Nanobody variants against a Pseudomonas addiction module antidote protein

Target, the addiction module antidote protein: MAEQFTRFDAAEFLKTPEEMAAYLDACFEEDAGDGVLIRAALNDIARAQGMTQVARDAGLGRESLYKALSSTGNPEFATIMKVMKALGLRLHATAI

Starting nanobody, numbered sequentially rather than by an antibody scheme: QLQLVESGGGLVQAGGSLRLSCTASGSSDLMGWFRQGPGKEREFVAYIFRKSGGTYYADSVKGRFTISRDNAKNTLYLQMNSLKSEDTAVYYCAAKDLERGGIDVWGKGTRVTVSS

Structure prediction before any mutation:
Amino acid sequence: MAEQFTRFDAAEFLKTPEEMAAYLDACFEEDAGDGVLIRAALNDIARAQGMTQVARDAGLGRESLYKALSSTGNPEFATIMKVMKALGLRLHATAI
Amino acid sequence: QLQLVESGGGLVQAGGSLRLSCTASGSSDLMGWFRQGPGKEREFVAYIFRKSGGTYYADSVKGRFTISRDNAKNTLYLQMNSLKSEDTAVYYCAAKDLERGGIDVWGKGTRVTVSS
């Protein structure tokens, strides 16, 4: 019963660019340093904005974007930067 | 195995406040609250990240509800202020392992009734 209950999908709750940026920031804090949670967050944000439109804006095929942001994806950094730009997001560095 | 137990539900008058607790047997990357009102589907209420403390709220509860956690006690809280009759629901604690993408653990729920 509980395990078949509604899947927690962050894409359903991300509505504004500010919410999406805050979500990504939180995932940076949670990430173990290997980028797994960051890729997952980008997947969530891309699905919230629409995978087809994001792929178009990033200059990628829709299937290519889907695979790159999947749980088994290992996208090149250049791909990540194209996706970030397509999502309307800019990376910012802060000392930790 | 992670287990979640909610408490703190009860009967409260509209405009009142109530604080829900959820004690977890361990930690998780993302924890949150969901609710299911009479005749409605279960809906998202709020979530909070373990390390950053980043939070997100459903529009229907922004400004009235505050999610927080006490890592030392492995306890998640939901402070509910300015309660309305439409907040009447069974409230569920949930936890998700973001790295694995799909492990969802749910509590059994605690009932909140807001009377007019």

All structures here, and all judgments of whether a change strengthens, weakens or preserves binding, are computed rather than measured.

1. Y56F removes the hydroxyl from binder Tyr56, at the edge of CDR2, which lies against target Phe13 and Glu19 and hydrogen-bonds to the Phe13 backbone. The change is predicted to make the binder neither tighter nor looser than the start, which remains the baseline. Phe56 touches target Glu19 and Tyr23, so the hydrogen bond appears dispensable.

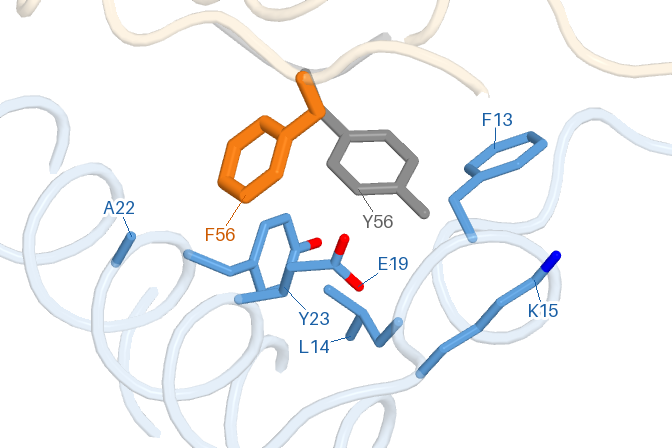
Y56F near target Phe13, Glu19 and Tyr23, with the old side chain gray, the new one orange and target residues blue. Each close-up shows one of several predicted models, with close polar atoms joined by dashes; the discussion ignores those that don't recur across predictions.

2. L30V/F49Y/K51F/E99D alters all three binding loops. Binder Leu30 touches target Phe8, Phe49 covers Tyr23, Ala26, Cys27 and Glu30, Lys51 contacts Glu30, and Glu99 grazes Val36 and Leu37. Following these changes, the modelled complex is less stable, and the baseline stays. No reliable pose emerges, and the loss cannot be assigned to one change.

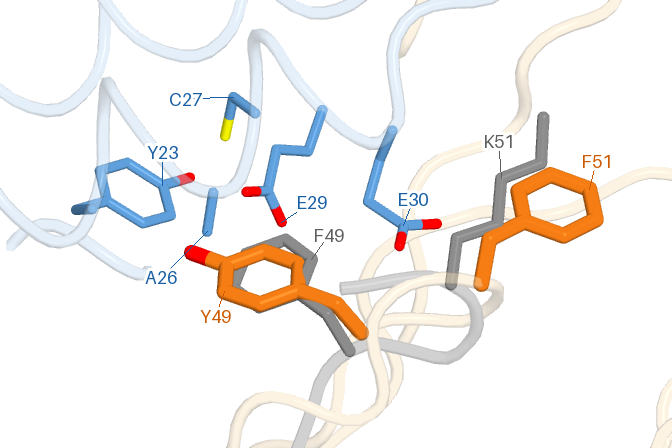
F49Y and K51F beside target Tyr23, Ala26, Cys27, Glu29 and Glu30.

3. F49N replaces only the binder ring that covers the target's helical Tyr23, Ala26, Cys27 and Glu30. Introduced into the baseline, it produces a predicted loss in binding and is dropped. Its placement is uncertain, but a small polar amide probably cannot replace a broad nonpolar face.

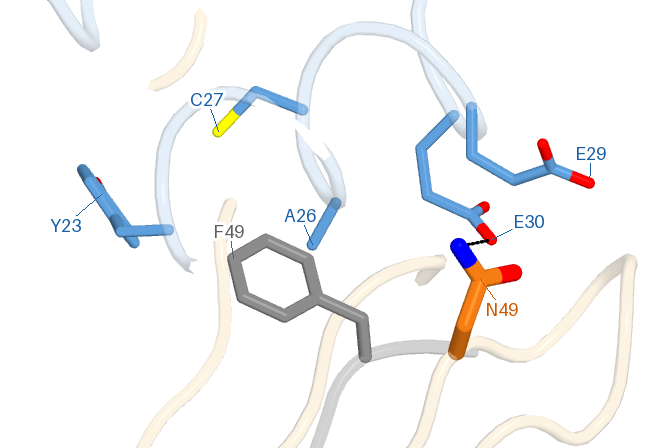
F49N beside target Tyr23, Ala26, Cys27 and Glu30.

4. Y56W enlarges the binder ring that meets target Phe13 and Glu19. The binder is expected to hold about as tightly as the baseline, so tyrosine stays. Trp56 touches target Glu19 and Ala22 but leaves Phe13, apparently an even trade.

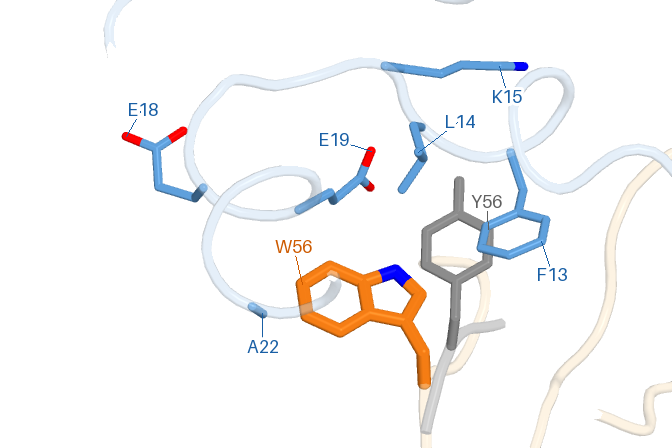
Y56W near target Phe13, Glu19 and Ala22.

5. G54L adds a side chain at a CDR2 glycine that has no steady target contact. The computed complex is more stable, and this variant becomes the baseline. Leu54 rests on target Ala22 and Ala26, one helical turn apart, whose small side chains plausibly leave room for a nonpolar partner. Nearby, binder Arg50 gains a salt bridge to target Glu30, while binder Ser52 moves its backbone hydrogen bond from Glu30 to Glu29 and stops packing against the latter.

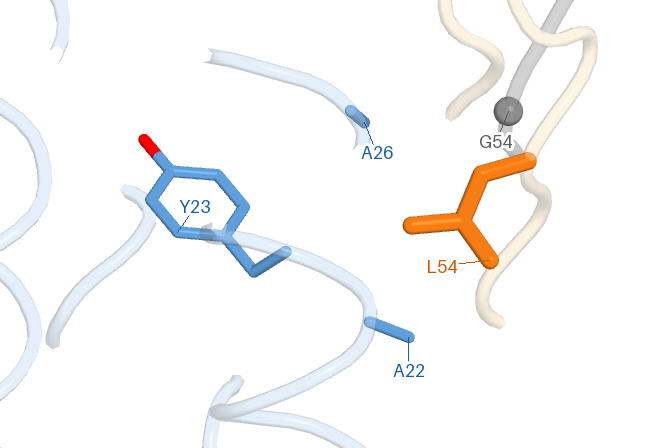
G54L beside target Ala22, Tyr23 and Ala26.

6. D29H/Y47I/A94I/D104F involves both ends of the interface. Binder Asp29 sits near the like-charged target Glu30. Binder Tyr47, Ala94 and Asp104 all touch target Phe8, with Tyr47 also reaching Phe13 and Asp104 bonding to the Phe8 backbone. The set produces no net change in predicted binding and is not kept. In a shifted pose, His29 meets target Glu30 and Leu37, but binder positions 30, 47 and 94 leave Phe8, and Phe104 touches it without the hydrogen bond. Gains and losses may cancel.

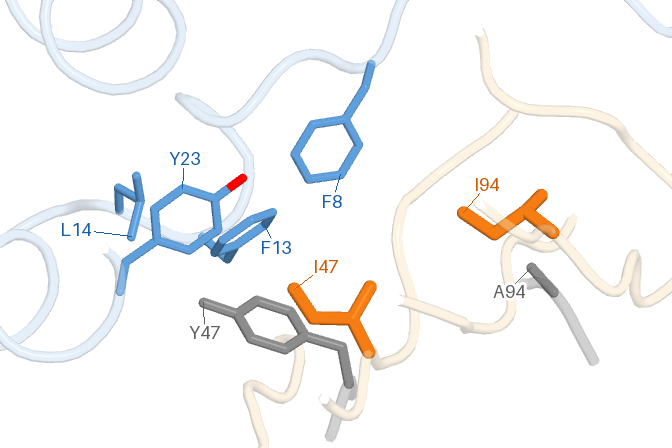
Y47I and A94I near target Phe8, Phe13 and Tyr23.

7. L98S replaces a CDR3 leucine that leans on target Leu37. It is predicted to make a far looser binder than the baseline and is set aside. No dependable pose results, though a short polar serine would presumably leave the nonpolar Leu37 uncovered.

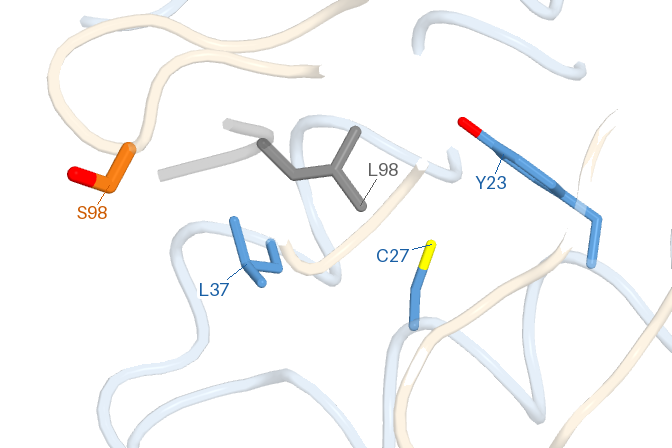
L98S laid onto the earlier design's pose, near target Tyr23, Cys27 and Leu37.

8. R50Y exchanges the CDR2 arginine that forms a salt bridge with target Glu30. The modelled complex is about equally stable, and the baseline stands. Tyr50 makes a backbone hydrogen bond to Glu30, suggesting that a positive side chain is not essential here.

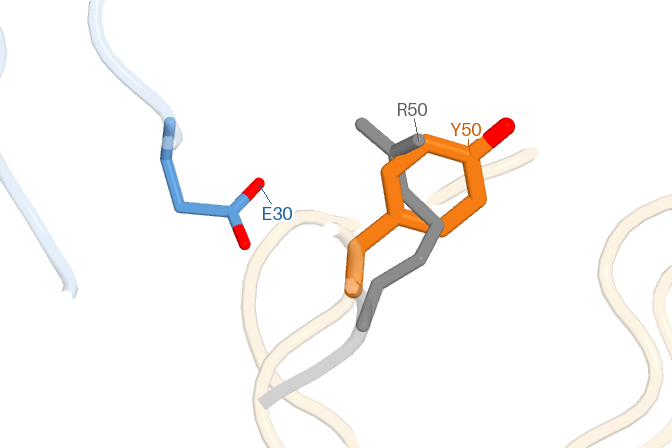
R50Y beside target Glu30.

9. D29Y/R50G/I103V/D104E replaces binder Asp29 and Arg50, the like and opposite charges beside target Glu30. In CDR3, Ile103 has no steady contact, while Asp104 touches target Phe8 and bonds to its backbone. Together the changes produce a predicted gain in binding and are carried forward. Tyr29 lies against target Glu30 and Leu37, Gly50 makes a backbone hydrogen bond to Glu30, Val103 stays uninvolved, and Glu104 adds Arg7 to the Phe8 contacts. Replacing charge repulsion with packing at position 29 may help, but no change is isolated.

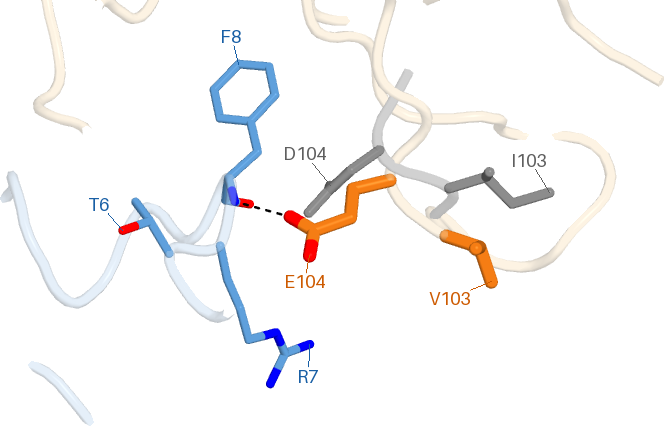
D104E and I103V near target Thr6, Arg7 and Phe8.

10. Y56L puts an aliphatic side chain where binder Tyr56 touches target Phe13 and Glu19 and bonds to the Phe13 backbone. The binder is predicted to be tighter and becomes the baseline. Leu56 keeps both packing partners without the hydrogen bond. Since phenylalanine and tryptophan each lose Phe13 in the starting background, fit may matter more here than aromaticity.

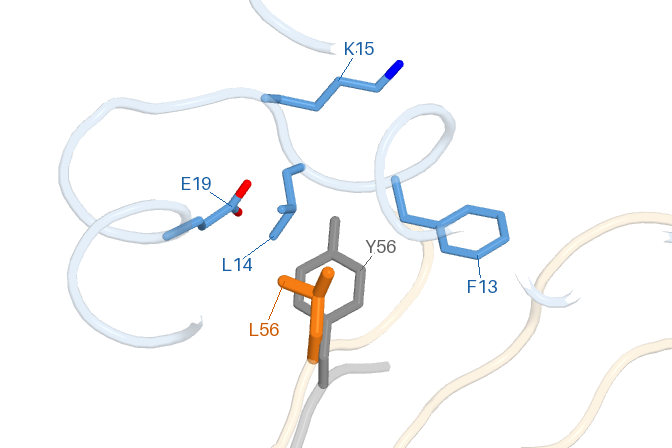
Y56L beside target Phe13, Leu14, Lys15 and Glu19.

11. E104F replaces the binder glutamate that contacts target Arg7 and Phe8 and hydrogen-bonds to the Phe8 backbone. Following this change, the computed complex is less stable, so glutamate stays. Phe104 touches target Phe8 and Phe13, but the bond is gone, and binder Leu30, Tyr47 and Ala94 all lose Phe8. The ring seems to disturb that cluster, at a cost that new contacts, including a salt bridge from binder Lys96 to target Asp44, do not repay.

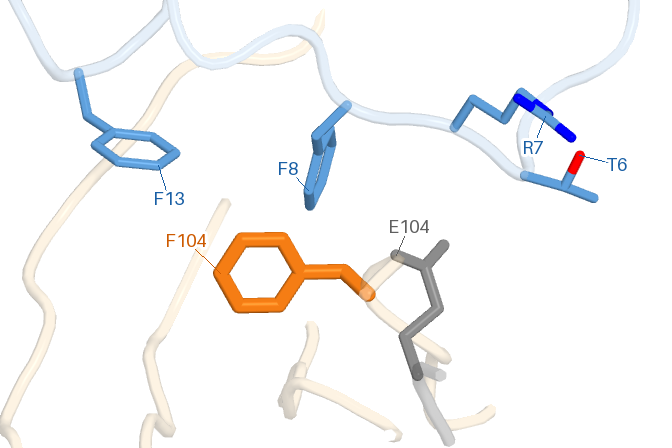
E104F near target Arg7, Phe8 and Phe13.

12. K51Y changes the CDR2 lysine that lies along target Glu30 and makes a backbone hydrogen bond to it. The change produces a predicted loss in binding and is discarded. Tyr51 retains the bond but leans on target Glu29 instead, and binder Ser52 loses its backbone bond to Glu29. A flexible lysine may suit this spot better than a ring.

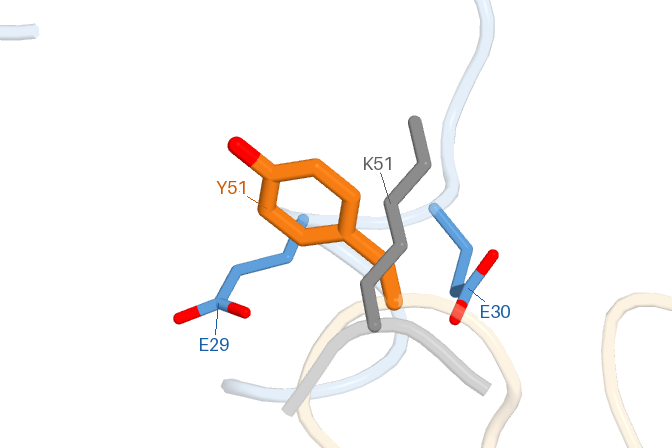
K51Y beside target Glu29 and Glu30.

13. G102L/E104D alters CDR3, where Gly102 has no steady contact and Glu104 meets target Arg7 and Phe8. The pair is expected to make a tighter binder and forms the new baseline. Leu102 reaches target Leu37, while the restored Asp104 gives up Arg7 but keeps both packing and hydrogen bonding with Phe8. Extra nonpolar burial is a plausible reason, although neither change is tested alone.

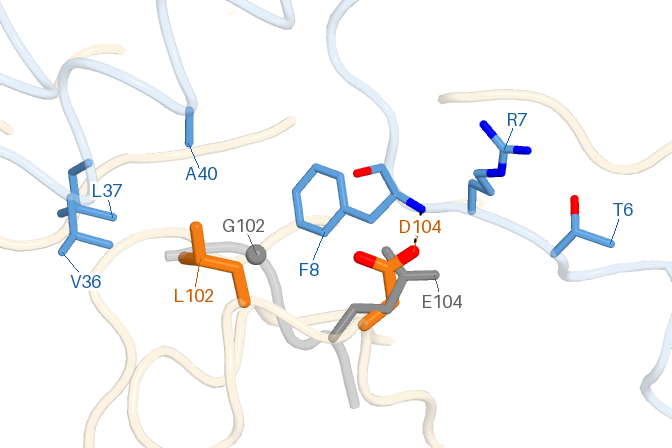
E104D and G102L near target Arg7, Phe8, Val36, Leu37 and Ala40.

14. F49K places a positive charge where the binder's ring spans target Tyr23, Ala26, Cys27 and Glu30. The modelled complex is far less stable, and the baseline holds. No trustworthy pose is found. Even with Glu30 nearby, this largely nonpolar patch probably accommodates a charge poorly.

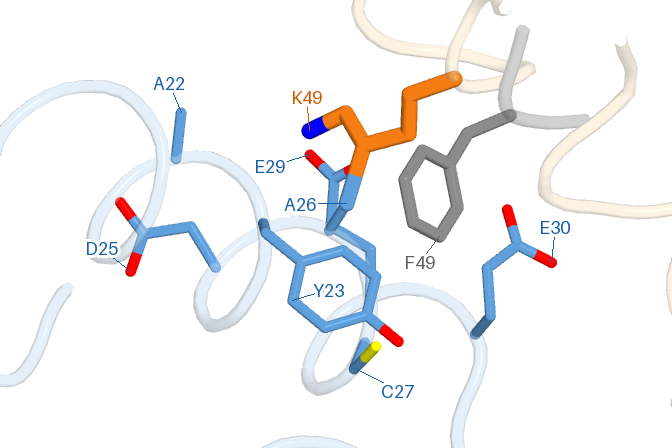
F49K near target Tyr23, Ala26, Cys27 and Glu30.

15. S52A removes the hydroxyl from a CDR2 serine that only brushes target Ala26, Glu29 and Glu30. It produces a large predicted loss in binding and is not adopted. Ala52 has no steady contact, binder Phe49 loses target Cys27 and Glu30, and binder Tyr47 loses Tyr23. The serine's own contacts do not explain so large an effect; it may support the loop's shape.

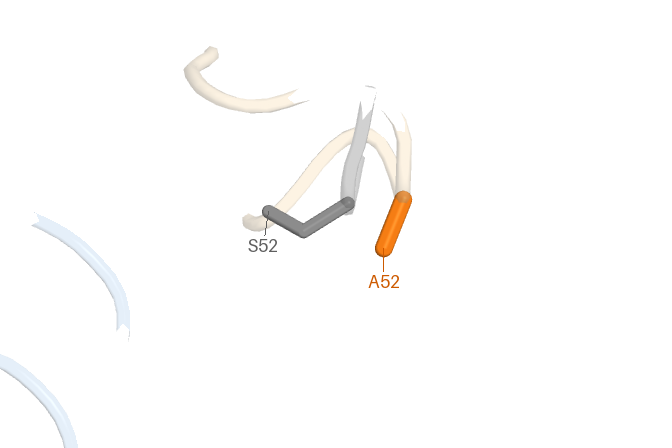
S52A, with the old binder laid onto the new pose and no target residue close enough to draw.

16. A95K lengthens a binder residue at the base of CDR3 that scarcely reaches target Phe8. The binder is predicted to be far looser, so alanine stays. Lys95 finds no steady partner, and the pose shifts, separating binder Tyr29, Leu30 and Phe34 from target Leu37, Phe8 and Phe13, respectively. A long charged side chain may distort the loop's foundation.

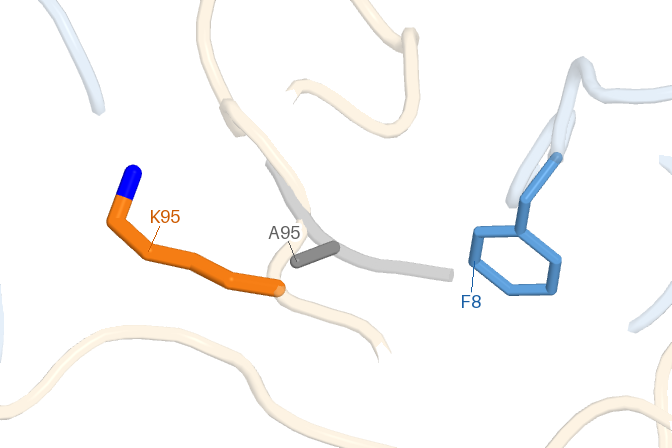
A95K near target Phe8.

17. F49E puts a negative charge in place of the binder ring over target Tyr23, Ala26, Cys27 and Glu30. The computed complex is far less stable, and the baseline is unchanged. The pose is unresolved, but lost nonpolar packing is the likely cause, perhaps compounded by repulsion from Glu30.

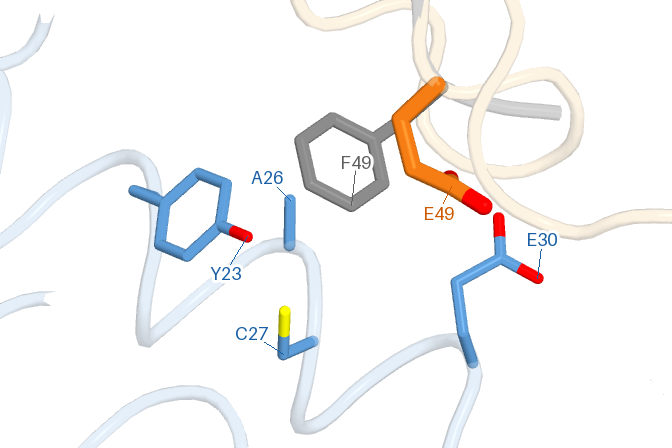
F49E laid onto the earlier design's pose, beside target Tyr23, Ala26, Cys27 and Glu30.

18. Y29K/M31Y/K51H/L98M spans the three loops. Binder Tyr29 touches target Glu30 and Leu37, Met31 grazes Phe8, Lys51 holds Glu30, and Leu98 meets Leu37. Introduced into the baseline, the set produces a large predicted loss in binding and is dropped. Lys29 gains a salt bridge to target Glu30, yet both it and Met98 leave Leu37. His51 moves to target Glu29, Tyr31 remains marginal, and binder Leu30 loses Phe8. Lost packing probably outweighs the charge pair, though no single change can be blamed.

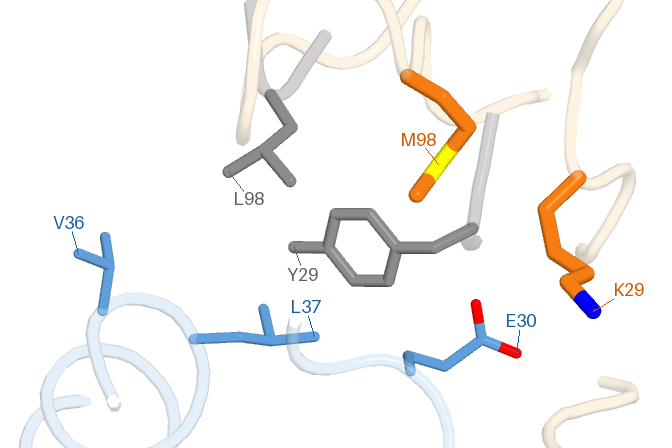
Y29K and L98M near target Glu30, Val36 and Leu37.

The best design is variant 13, which carries D29Y/R50G/G54L/Y56L/G102L/I103V and is predicted, with a confidently modelled interface, to bind far better than the start.

Its sequence: QLQLVESGGGLVQAGGSLRLSCTASGSSYLMGWFRQGPGKEREFVAYIFGKSGLTLYADSVKGRFTISRDNAKNTLYLQMNSLKSEDTAVYYCAAKDLERGLVDVWGKGTRVTVSS

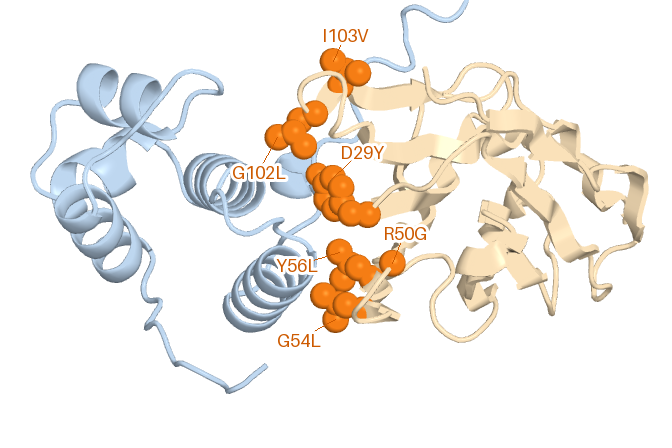
The whole final complex, with the target pale blue, the binder pale orange and side chains that differ from the start as orange spheres.

The predictions favor nonpolar coverage of the target's helices. Binder Phe49 covers target Tyr23, Ala26, Cys27 and Glu30, Leu54 covers Ala22 and Ala26, and Leu56 fits against Phe13 and Glu19. Target Leu37 is best served by binder Leu98, joined by Tyr29 and Leu102, though these two are supported only in combination with other changes. At target Glu30, backbone hydrogen bonds from binder positions 50 and 51 and packing by Lys51 appear to serve without a salt bridge.

Around the target's loop residue Phe8, the predictions favor an intact cluster of binder Leu30, Phe34, Tyr47, Ala94 and Trp106, with Lys96 and an acidic residue at 104 bonding to the target backbone. They also favor keeping binder Ser52 and Ala95, despite their slight contact. They disfavor polar or charged replacements at binder position 49, serine at 98, lysine at 95, and aromatic rings at 51 or 104.